User: I have a nanobody designed against a NUDIX hydrolase from Bacillota.

Target: MTQINFSVKGLIVRNHEFLALHKVSSRCEYFDLPGGKMKQNESAEETLRREILEETSLLVRPIRLLHQWDFINDDYLIMGVIYLCEIIEGEIKLSNEHDYYEWLPLNEDSIPLLTPSLAQSISHLNFEKI

Starting nanobody: AVQLQASGGGFVQPGGSLRLSCAASGFTISDYLMGWFRQAPGKEREFVSAILISLDLTYYADSVKGRFTISRDNSKNTVYLQMNSLRAEDTATYYCAAVDISGDDDGDKVYWGQGTQVTVSS

The two are predicted to dock like this:
């Protein structure tokens, strides 16, 4: 039975870099974007503000939808949205879910560093227009 | 009880059109990711299209983009799949699904309807 999952991710951009997080549960060195699952009666923007604050201690403002993404294989369908976000205030302090972070260049060189499903999704973005 | 009633299947010639309907009861479709899947004999069930009504987003498998359109009528608690320019490879049993996307570590819970048969043959 195909497993289905939907999530909301934030591309937090600063100085032509974006924030990437590494989950403590991951055995690989791949990065993920901050974000998570929507709660009942929660908008995508509310989800982003809540999840990013919890994960990073940053207060962000979601700006616009960049990409709706899907990754399909025989075992699962992963769907979601990626929003452009800017930092309003705060300094990064990771929750227990993540053990380190990096500011990665906002260009194609960063794509191989991301989880495969996210790398496929991010490859559709026009980095010059962000 | 969550129920999904798919209808509108049938026999059609290549190039023809059909419109599938999925009437939902026991929940409000605007709170769910609503989807269509299909399964041809001897093949795995495959994704066709989905709509996340709360965010007004639609998703399509590459094989159906430009030919199929997913839509909804919230007042009738119903989603639709308009299938145009049908081809023999679209022949399958089509299933409606409702996905509860809220907070689940092991994947989202999926409710399946019964299928409706679509046969495209000259």
């Amino acid at each position: 039975m195909t497993q289905i999952n939907f999530s909301v991710k934030g591309l937090i951009v600063r100085n032509h870099e974006f924030l990437a997080l590494h989950k403590v549960s991951s055995r690989c060195e791949y990065f993920d974007l901050p974000g998570g699952k929507m709660k009942q009666n929660e908008s995508a923007e509310e989800t982003l503000r809540r999840e990013i604050l919890e994960e990073t201690s940053l207060l962000v403002r979601p700006i616009r939808l960049l990409h709706q993404w899907d990754f399909i294989n025989d075992d699962y369908l992963i769907m979601g949205v990626i929003y452009l976000c800017e930092i309003i205030e705060g300094e990064i302090k990771l929750s227990n879910e993540h053990d380190y972070y990096e500011w990665l260049p906002l260009n194609e060189d960063s794509i191989p560093l991301l989880t495969p499903s996210l790398a496929q999704s991010i490859s559709h973005l026009n980095f010059e227009k962000i | 009880a969550v129920q999904l009633q798919a209808s509108g299947g049938g026999f059609v010639q290549p190039g023809g059109s059909l419109r599938l309907s999925c009437a939902a009861s026991g929940f409000t479709i605007s709170d769910y990711l609503m989807g269509w899947f299909r399964q041809a004999p001897g093949k795995e069930r495959e994704f066709v299209s989905a709509i996340l009504i709360s965010l007004d987003l639609t998703y399509y498998a590459d094989s159906v983009k430009g030919r199929f359109t997913i839509s909804r009528d919230n007042s009738k608690n119903t989603v639709y799949l308009q299938m145009n320019s049908l081809r023999a490879e679209d022949t399958a049993t089509y299933y409606c699904a409702a996905v509860d996307i809220s907070g689940d570590d092991d994947g989202d819970k999926v409710y399946w309807g019964q299928g409706t048969q679509v046969t495209v043959s000259s």

How does it sit on the target?

Expert: The structures and binding effects here are all computed, not measured, and may be mistaken. Numbering runs sequentially along each chain, without an antibody scheme.

The nanobody covers a largely hydrophobic set of strands. Its CDR3 runs alongside target Gln3 to Phe6, CDR2 reaches target Phe6, Met38 and Gln68, and CDR1 meets target Met79. Framework residues Phe37 and Phe47 rest against target Leu77. Each mutant is compared with the parent, meaning the best design so far.

User: Is Asp108Asn worth pursuing for binding?

Expert: Not for binding, which is predicted to be about unchanged. In CDR3, Asp108 hydrogen-bonds to the backbone of target Ile4 and Phe6 and forms a salt bridge with target Lys37. Asparagine loses the packing against Ile4 but keeps the backbone bonds and hydrogen-bonds to Lys37, which may be enough here.

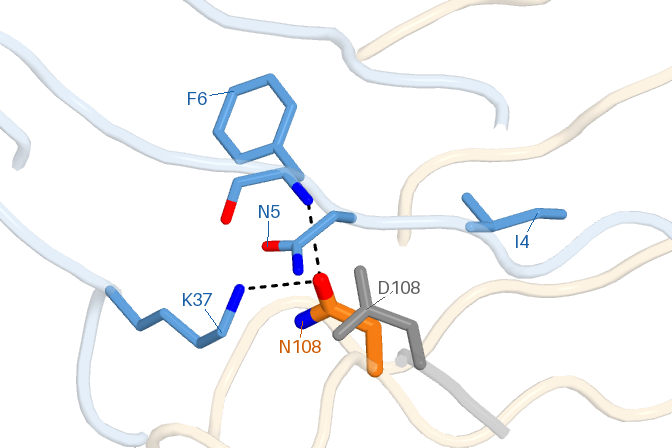
Asp108Asn is shown with the old side chain gray, the new one orange, and target Ile4, Asn5, Phe6 and Lys37 blue. Each close-up shows one of several predicted models, with close polar atoms joined by dashes; the discussion ignores those that don't recur across predictions.

User: Where does Asp104Ser stand relative to the parent?

Expert: About level in predicted binding. Both aspartate and serine at this CDR3 position only graze target Asn5 and Lys37, so the charge probably contributes little.

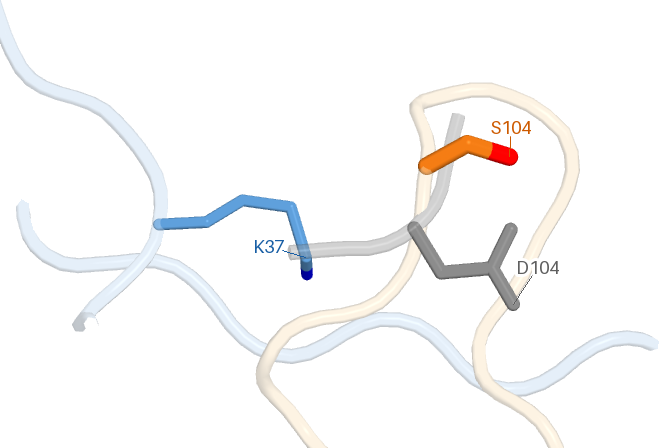
Asp104Ser is shown near target Lys37.

User: Does the Val110Ile mutant bind more tightly than the parent?

Expert: No, it is modelled to bind about as tightly. This CDR3 residue lies against target Ile4 either way. Nanobody Phe47 gains contact with target Met79, without evident benefit.

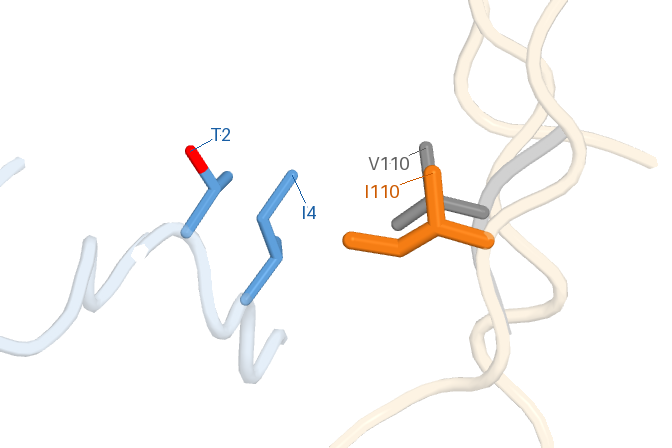
Val110Ile is shown beside target Thr2 and Ile4.

User: Is Leu33Gln expected to enhance or reduce affinity?

Expert: It is expected to reduce it sharply. Leu33 in CDR1 rests on target Met79, and with glutamine the nanobody cannot be placed reliably. A polar amide probably suits this greasy surface poorly.

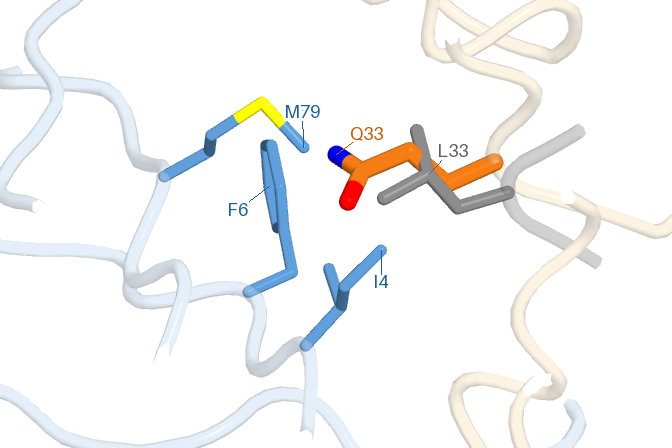
Leu33Gln is shown with target Ile4, Phe6 and Met79.

User: Any binding benefit from Leu55Trp/Asp106Asn?

Expert: Yes, a predicted benefit, and this mutant becomes the parent. In CDR2, Leu55 touches target Met38 and Ala44. Tryptophan keeps those, extends to target Phe6, Val8, Ser43 and Val81, and hydrogen-bonds to the backbone of target Glu42. In CDR3, residue 106 loses its backbone hydrogen bond to target Gln3. Elsewhere, nanobody Asp31 gains a bond to target Gln40. The large ring plausibly fills space that leucine leaves empty, but the substitutions arrive together, so neither can take sole credit.

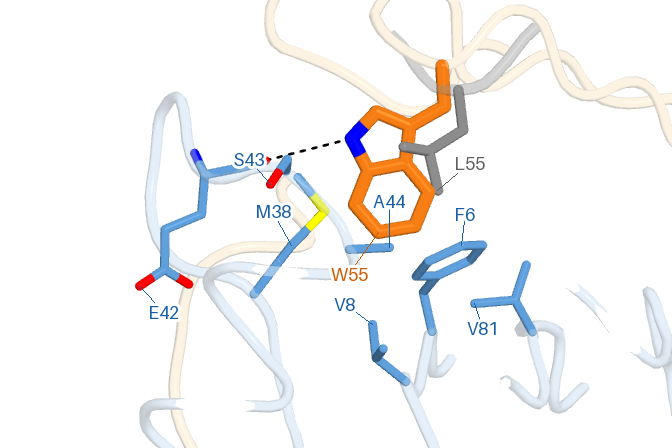
Leu55Trp is shown among target Phe6, Val8, Met38, Glu42, Ser43, Ala44 and Val81.

User: Give me a call on Asp108Asn in this new parent: keep, cut, or indifferent?

Expert: Cut; predicted binding worsens. The salt bridge to target Lys37 again becomes a hydrogen bond, a trade the starting design tolerates. This time, however, nanobody Trp55 also loses target Val8 and Ser43, and nanobody Asp31 loses its bond to target Gln40. Those shifts may outweigh new contacts with target Leu65 and Met38.

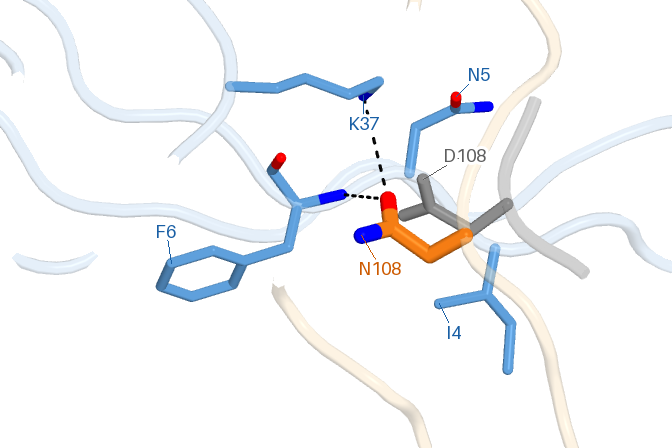
Asp108Asn is shown beside target Ile4, Asn5, Phe6 and Lys37.

User: Is Trp55His worth pursuing?

Expert: No, it is predicted to bind far worse. Histidine keeps target Met38 and hydrogen-bonds to the backbone of target Ala44, but gives up the rest of tryptophan's contacts. The smaller, more polar ring seems unable to span this patch.

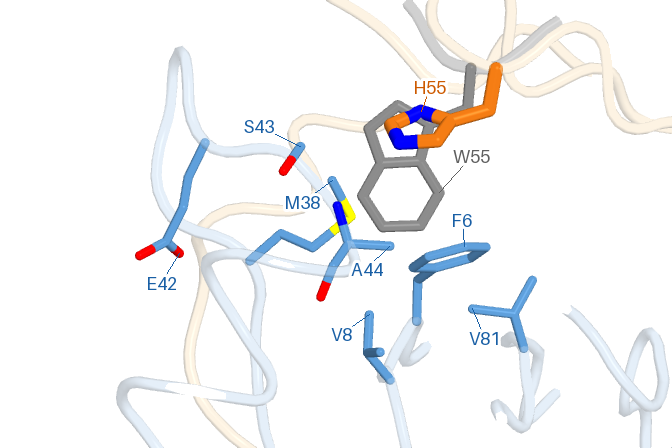
Trp55His is shown among target Phe6, Val8, Met38, Ala44 and Val81.

User: Where does Leu33Asp/Asp104Ser stand against the parent?

Expert: Far behind in the predictions. No dependable binding arrangement emerges. In the parent, Leu33 contacts target Met79, while Asp104 only brushes target Lys37. Since Asp104Ser alone is neutral in the starting design and Leu33Gln is damaging, the likelier cause is another polar group at position 33.

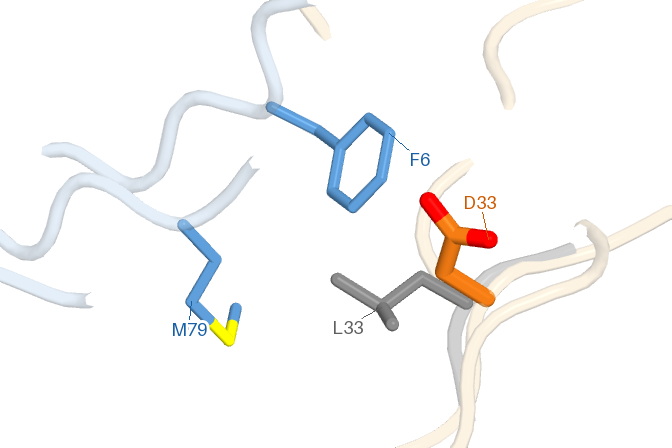
Leu33Asp is shown near target Phe6 and Met79, with the mutant overlaid on the parent's pose.

User: Does Tyr59Glu bind more tightly than the parent?

Expert: No, it is predicted to bind much less tightly. Tyr59 in CDR2 lies against target Phe6, Gln68, Asp70 and Met79 and hydrogen-bonds to the backbone of target Gly80. The mutant's placement is uncertain. Glutamate presumably sacrifices the ring's packing while bringing a negative charge near Asp70.

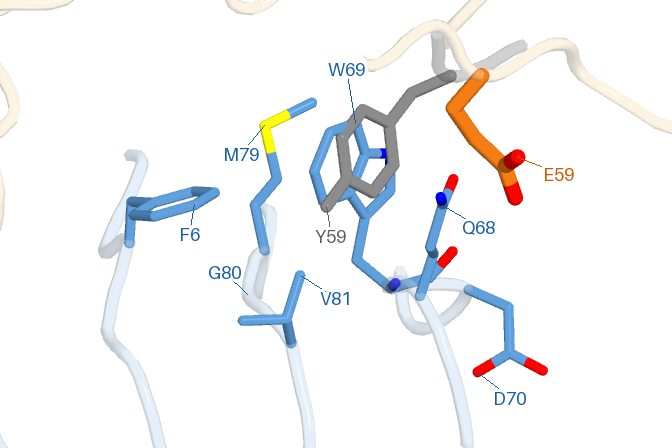
Tyr59Glu is shown with target Phe6, Gln68, Asp70, Met79 and Gly80.

User: Should Gly107Pro be affinity-enhancing or affinity-reducing?

Expert: It is expected to be enhancing, and it carries forward. Glycine in CDR3 only skims target Gln3 and Ile4, whereas proline sits against Gln3. Nanobody Ile101 also gains a backbone hydrogen bond to target Lys37, and nanobody Trp112 meets target Met1. Proline restricts the backbone, so it may hold the loop in a suitable shape.

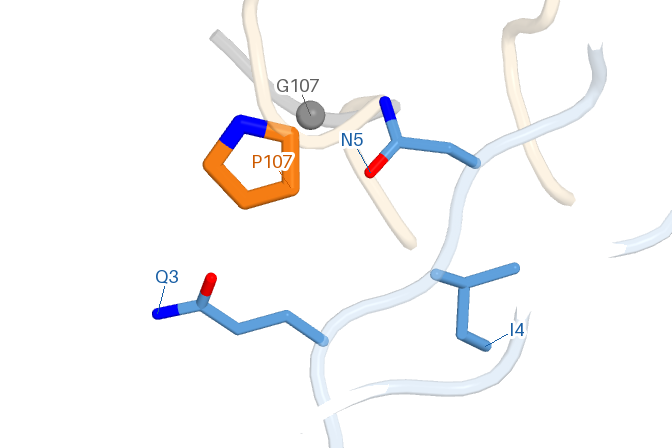
Gly107Pro is shown beside target Gln3, Ile4 and Asn5.

User: Any benefit from Ser54Val/Asp108Ile?

Expert: None; it is a predicted liability. Position 54 in CDR2 hardly reaches target Met38 with either side chain. Ile108 touches target Asn5 but loses aspartate's bonds to target Ile4, Phe6 and Lys37, and neighboring CDR3 contacts fall away too. That lost polar network is the likely cause, although the pair leaves it unproven.

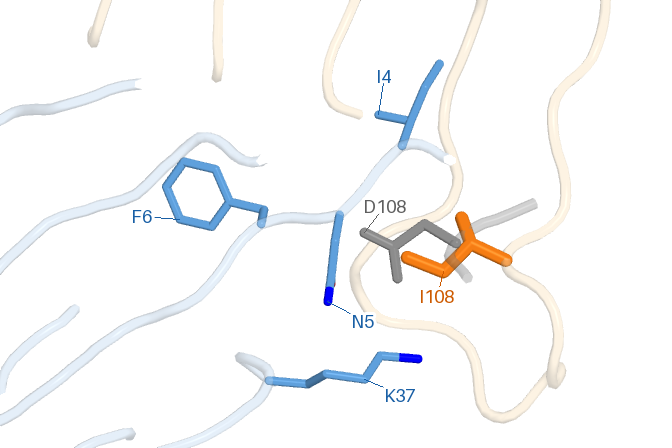
Asp108Ile is shown with target Ile4, Asn5, Phe6 and Lys37.

User: Keep, cut, or indifferent on Ser54Val/Pro107Ser?

Expert: Cut; computed binding worsens. Val54 again makes little contact. Ser107 still touches target Gln3, but nanobody Ile101 loses its backbone bond to target Lys37. A looser loop could explain this, yet Ser54Val is present in both weakened pairs and cannot be cleared.

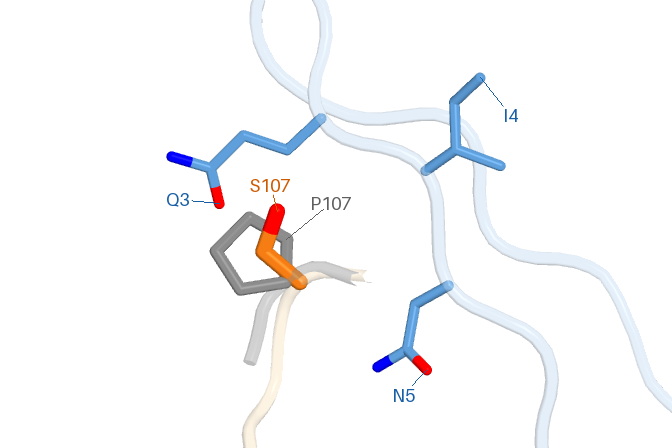
Pro107Ser is shown beside target Gln3, Ile4 and Asn5.

User: Is Ser102Arg worth pursuing for binding?

Expert: No, it is modelled to bind worse. Ser102 in CDR3 contacts target Lys39 and Gln40, and arginine adds target Met38. However, nanobody Asp31 loses Gln40, and nanobody Trp55 loses target Val8 while gaining a bond to target Tyr83. The long, positive side chain may disturb its neighbors or be unwelcome beside Lys39.

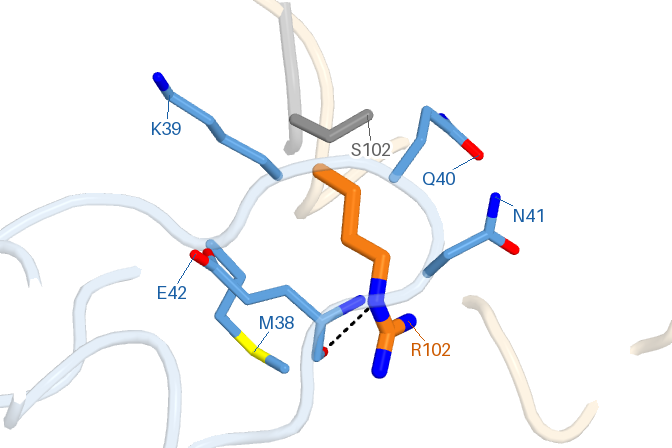
Ser102Arg is shown along target Met38 to Glu42.

User: Where does Ile101Val stand relative to the parent?

Expert: Ahead in predicted binding, so it becomes the parent. Both versions of this CDR3 residue lean on target Phe6 and Met38 and make a backbone hydrogen bond to target Lys37. The contacts do not explain the gain.

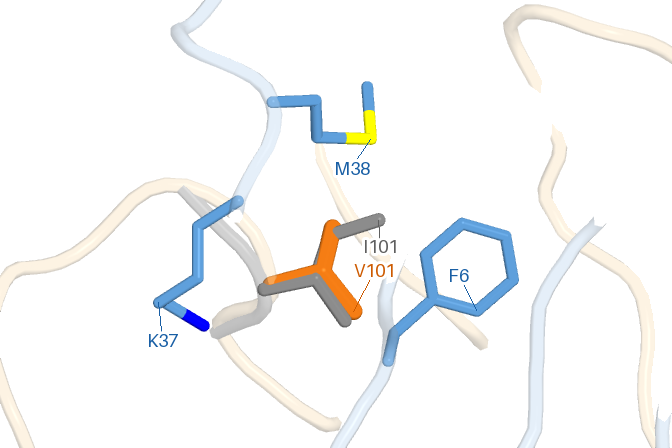
Ile101Val is shown with target Phe6, Lys37 and Met38.

User: Does Asp108Asn tighten binding in this parent?

Expert: No, predicted binding is about as tight, and aspartate stays. Asparagine preserves the bonds to the backbone of target Ile4 and Phe6 and replaces the salt bridge to target Lys37 with a hydrogen bond. Nanobody Val101 loses its bond to Lys37 at no clear cost. The value of the charge apparently depends on the surrounding sequence.

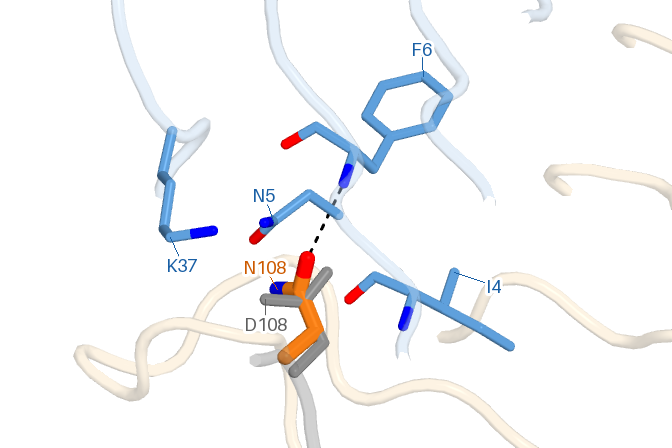
Asp108Asn is shown near target Ile4, Asn5, Phe6 and Lys37.

User: Is Leu52Asp expected to enhance or reduce affinity?

Expert: It is expected to reduce it greatly. Leu52 in CDR2 nestles against target Phe6 and Met38, and the mutant has no trustworthy bound structure. Burying a carboxylate against those nonpolar side chains is probably too costly.

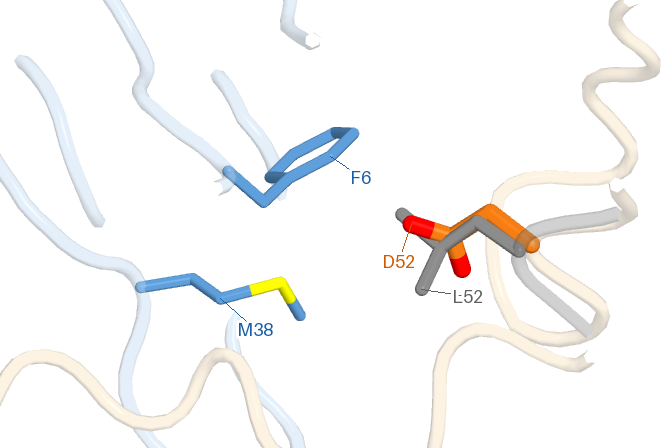
Leu52Asp is shown near target Phe6 and Met38, with the mutant overlaid on the parent's pose.

User: Any binding benefit from Leu57Val?

Expert: None; it is a large predicted liability. Leu57 in CDR2 touches target Phe6 and Gln68, while valine retains only Gln68. Nanobody Arg45 also loses target Met1. Valine is still hydrophobic but seems too short to reach Phe6.

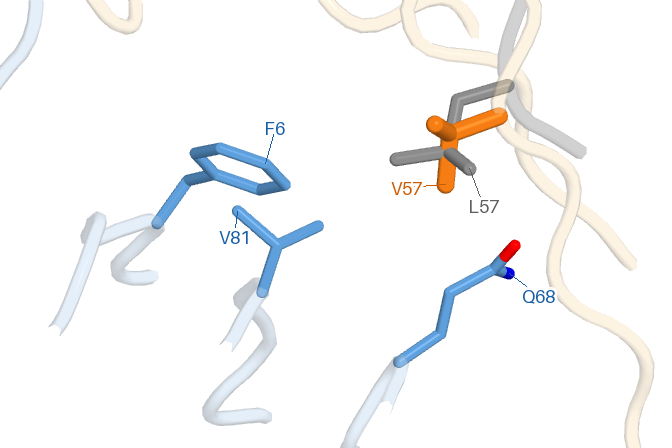
Leu57Val is shown with target Phe6, Gln68 and Val81.

User: Which design comes out best overall?

Expert: The one carrying Leu55Trp/Ile101Val/Asp106Asn/Gly107Pro. It is predicted to bind far better than the start, with a confidently modelled interface.

Final nanobody: AVQLQASGGGFVQPGGSLRLSCAASGFTISDYLMGWFRQAPGKEREFVSAILISWDLTYYADSVKGRFTISRDNSKNTVYLQMNSLRAEDTATYYCAAVDVSGDDNPDKVYWGQGTQVTVSS

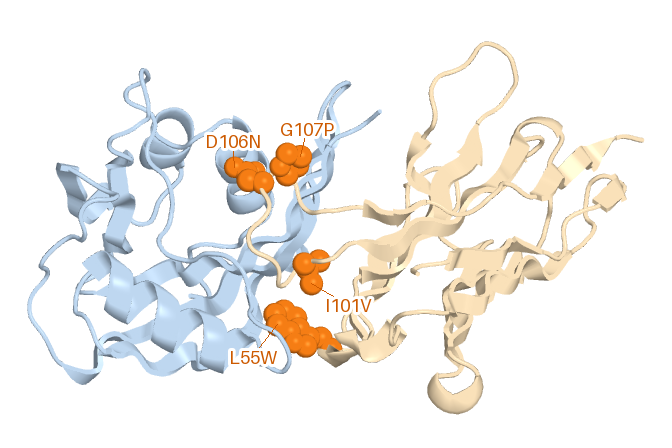
The final complex shows the target in pale blue and the nanobody in pale orange, with side chains that differ from the start as orange spheres.

User: What does this target want from a binder?

Expert: The predictions favor close hydrophobic coverage of target Phe6, Met38 and Met79. On the nanobody, that means leucines at 33, 52 and 57, a broad tryptophan ring at 55, tyrosine at 59 for both packing and hydrogen bonding, and valine over isoleucine at 101.

Along the target strand from Gln3 to Phe6, they favor proline at nanobody position 107 and a side chain at 108 that can hydrogen-bond to the target's backbone. Aspartate is the safest choice there, since asparagine matches it only in some parents. Nanobody positions 104 and 110 tolerate the modest changes tried.

The predictions argue against polar or charged replacements at nanobody positions 33, 52 and 59, smaller side chains at 55 and 57, arginine at 102, and probably a nonpolar residue at 108.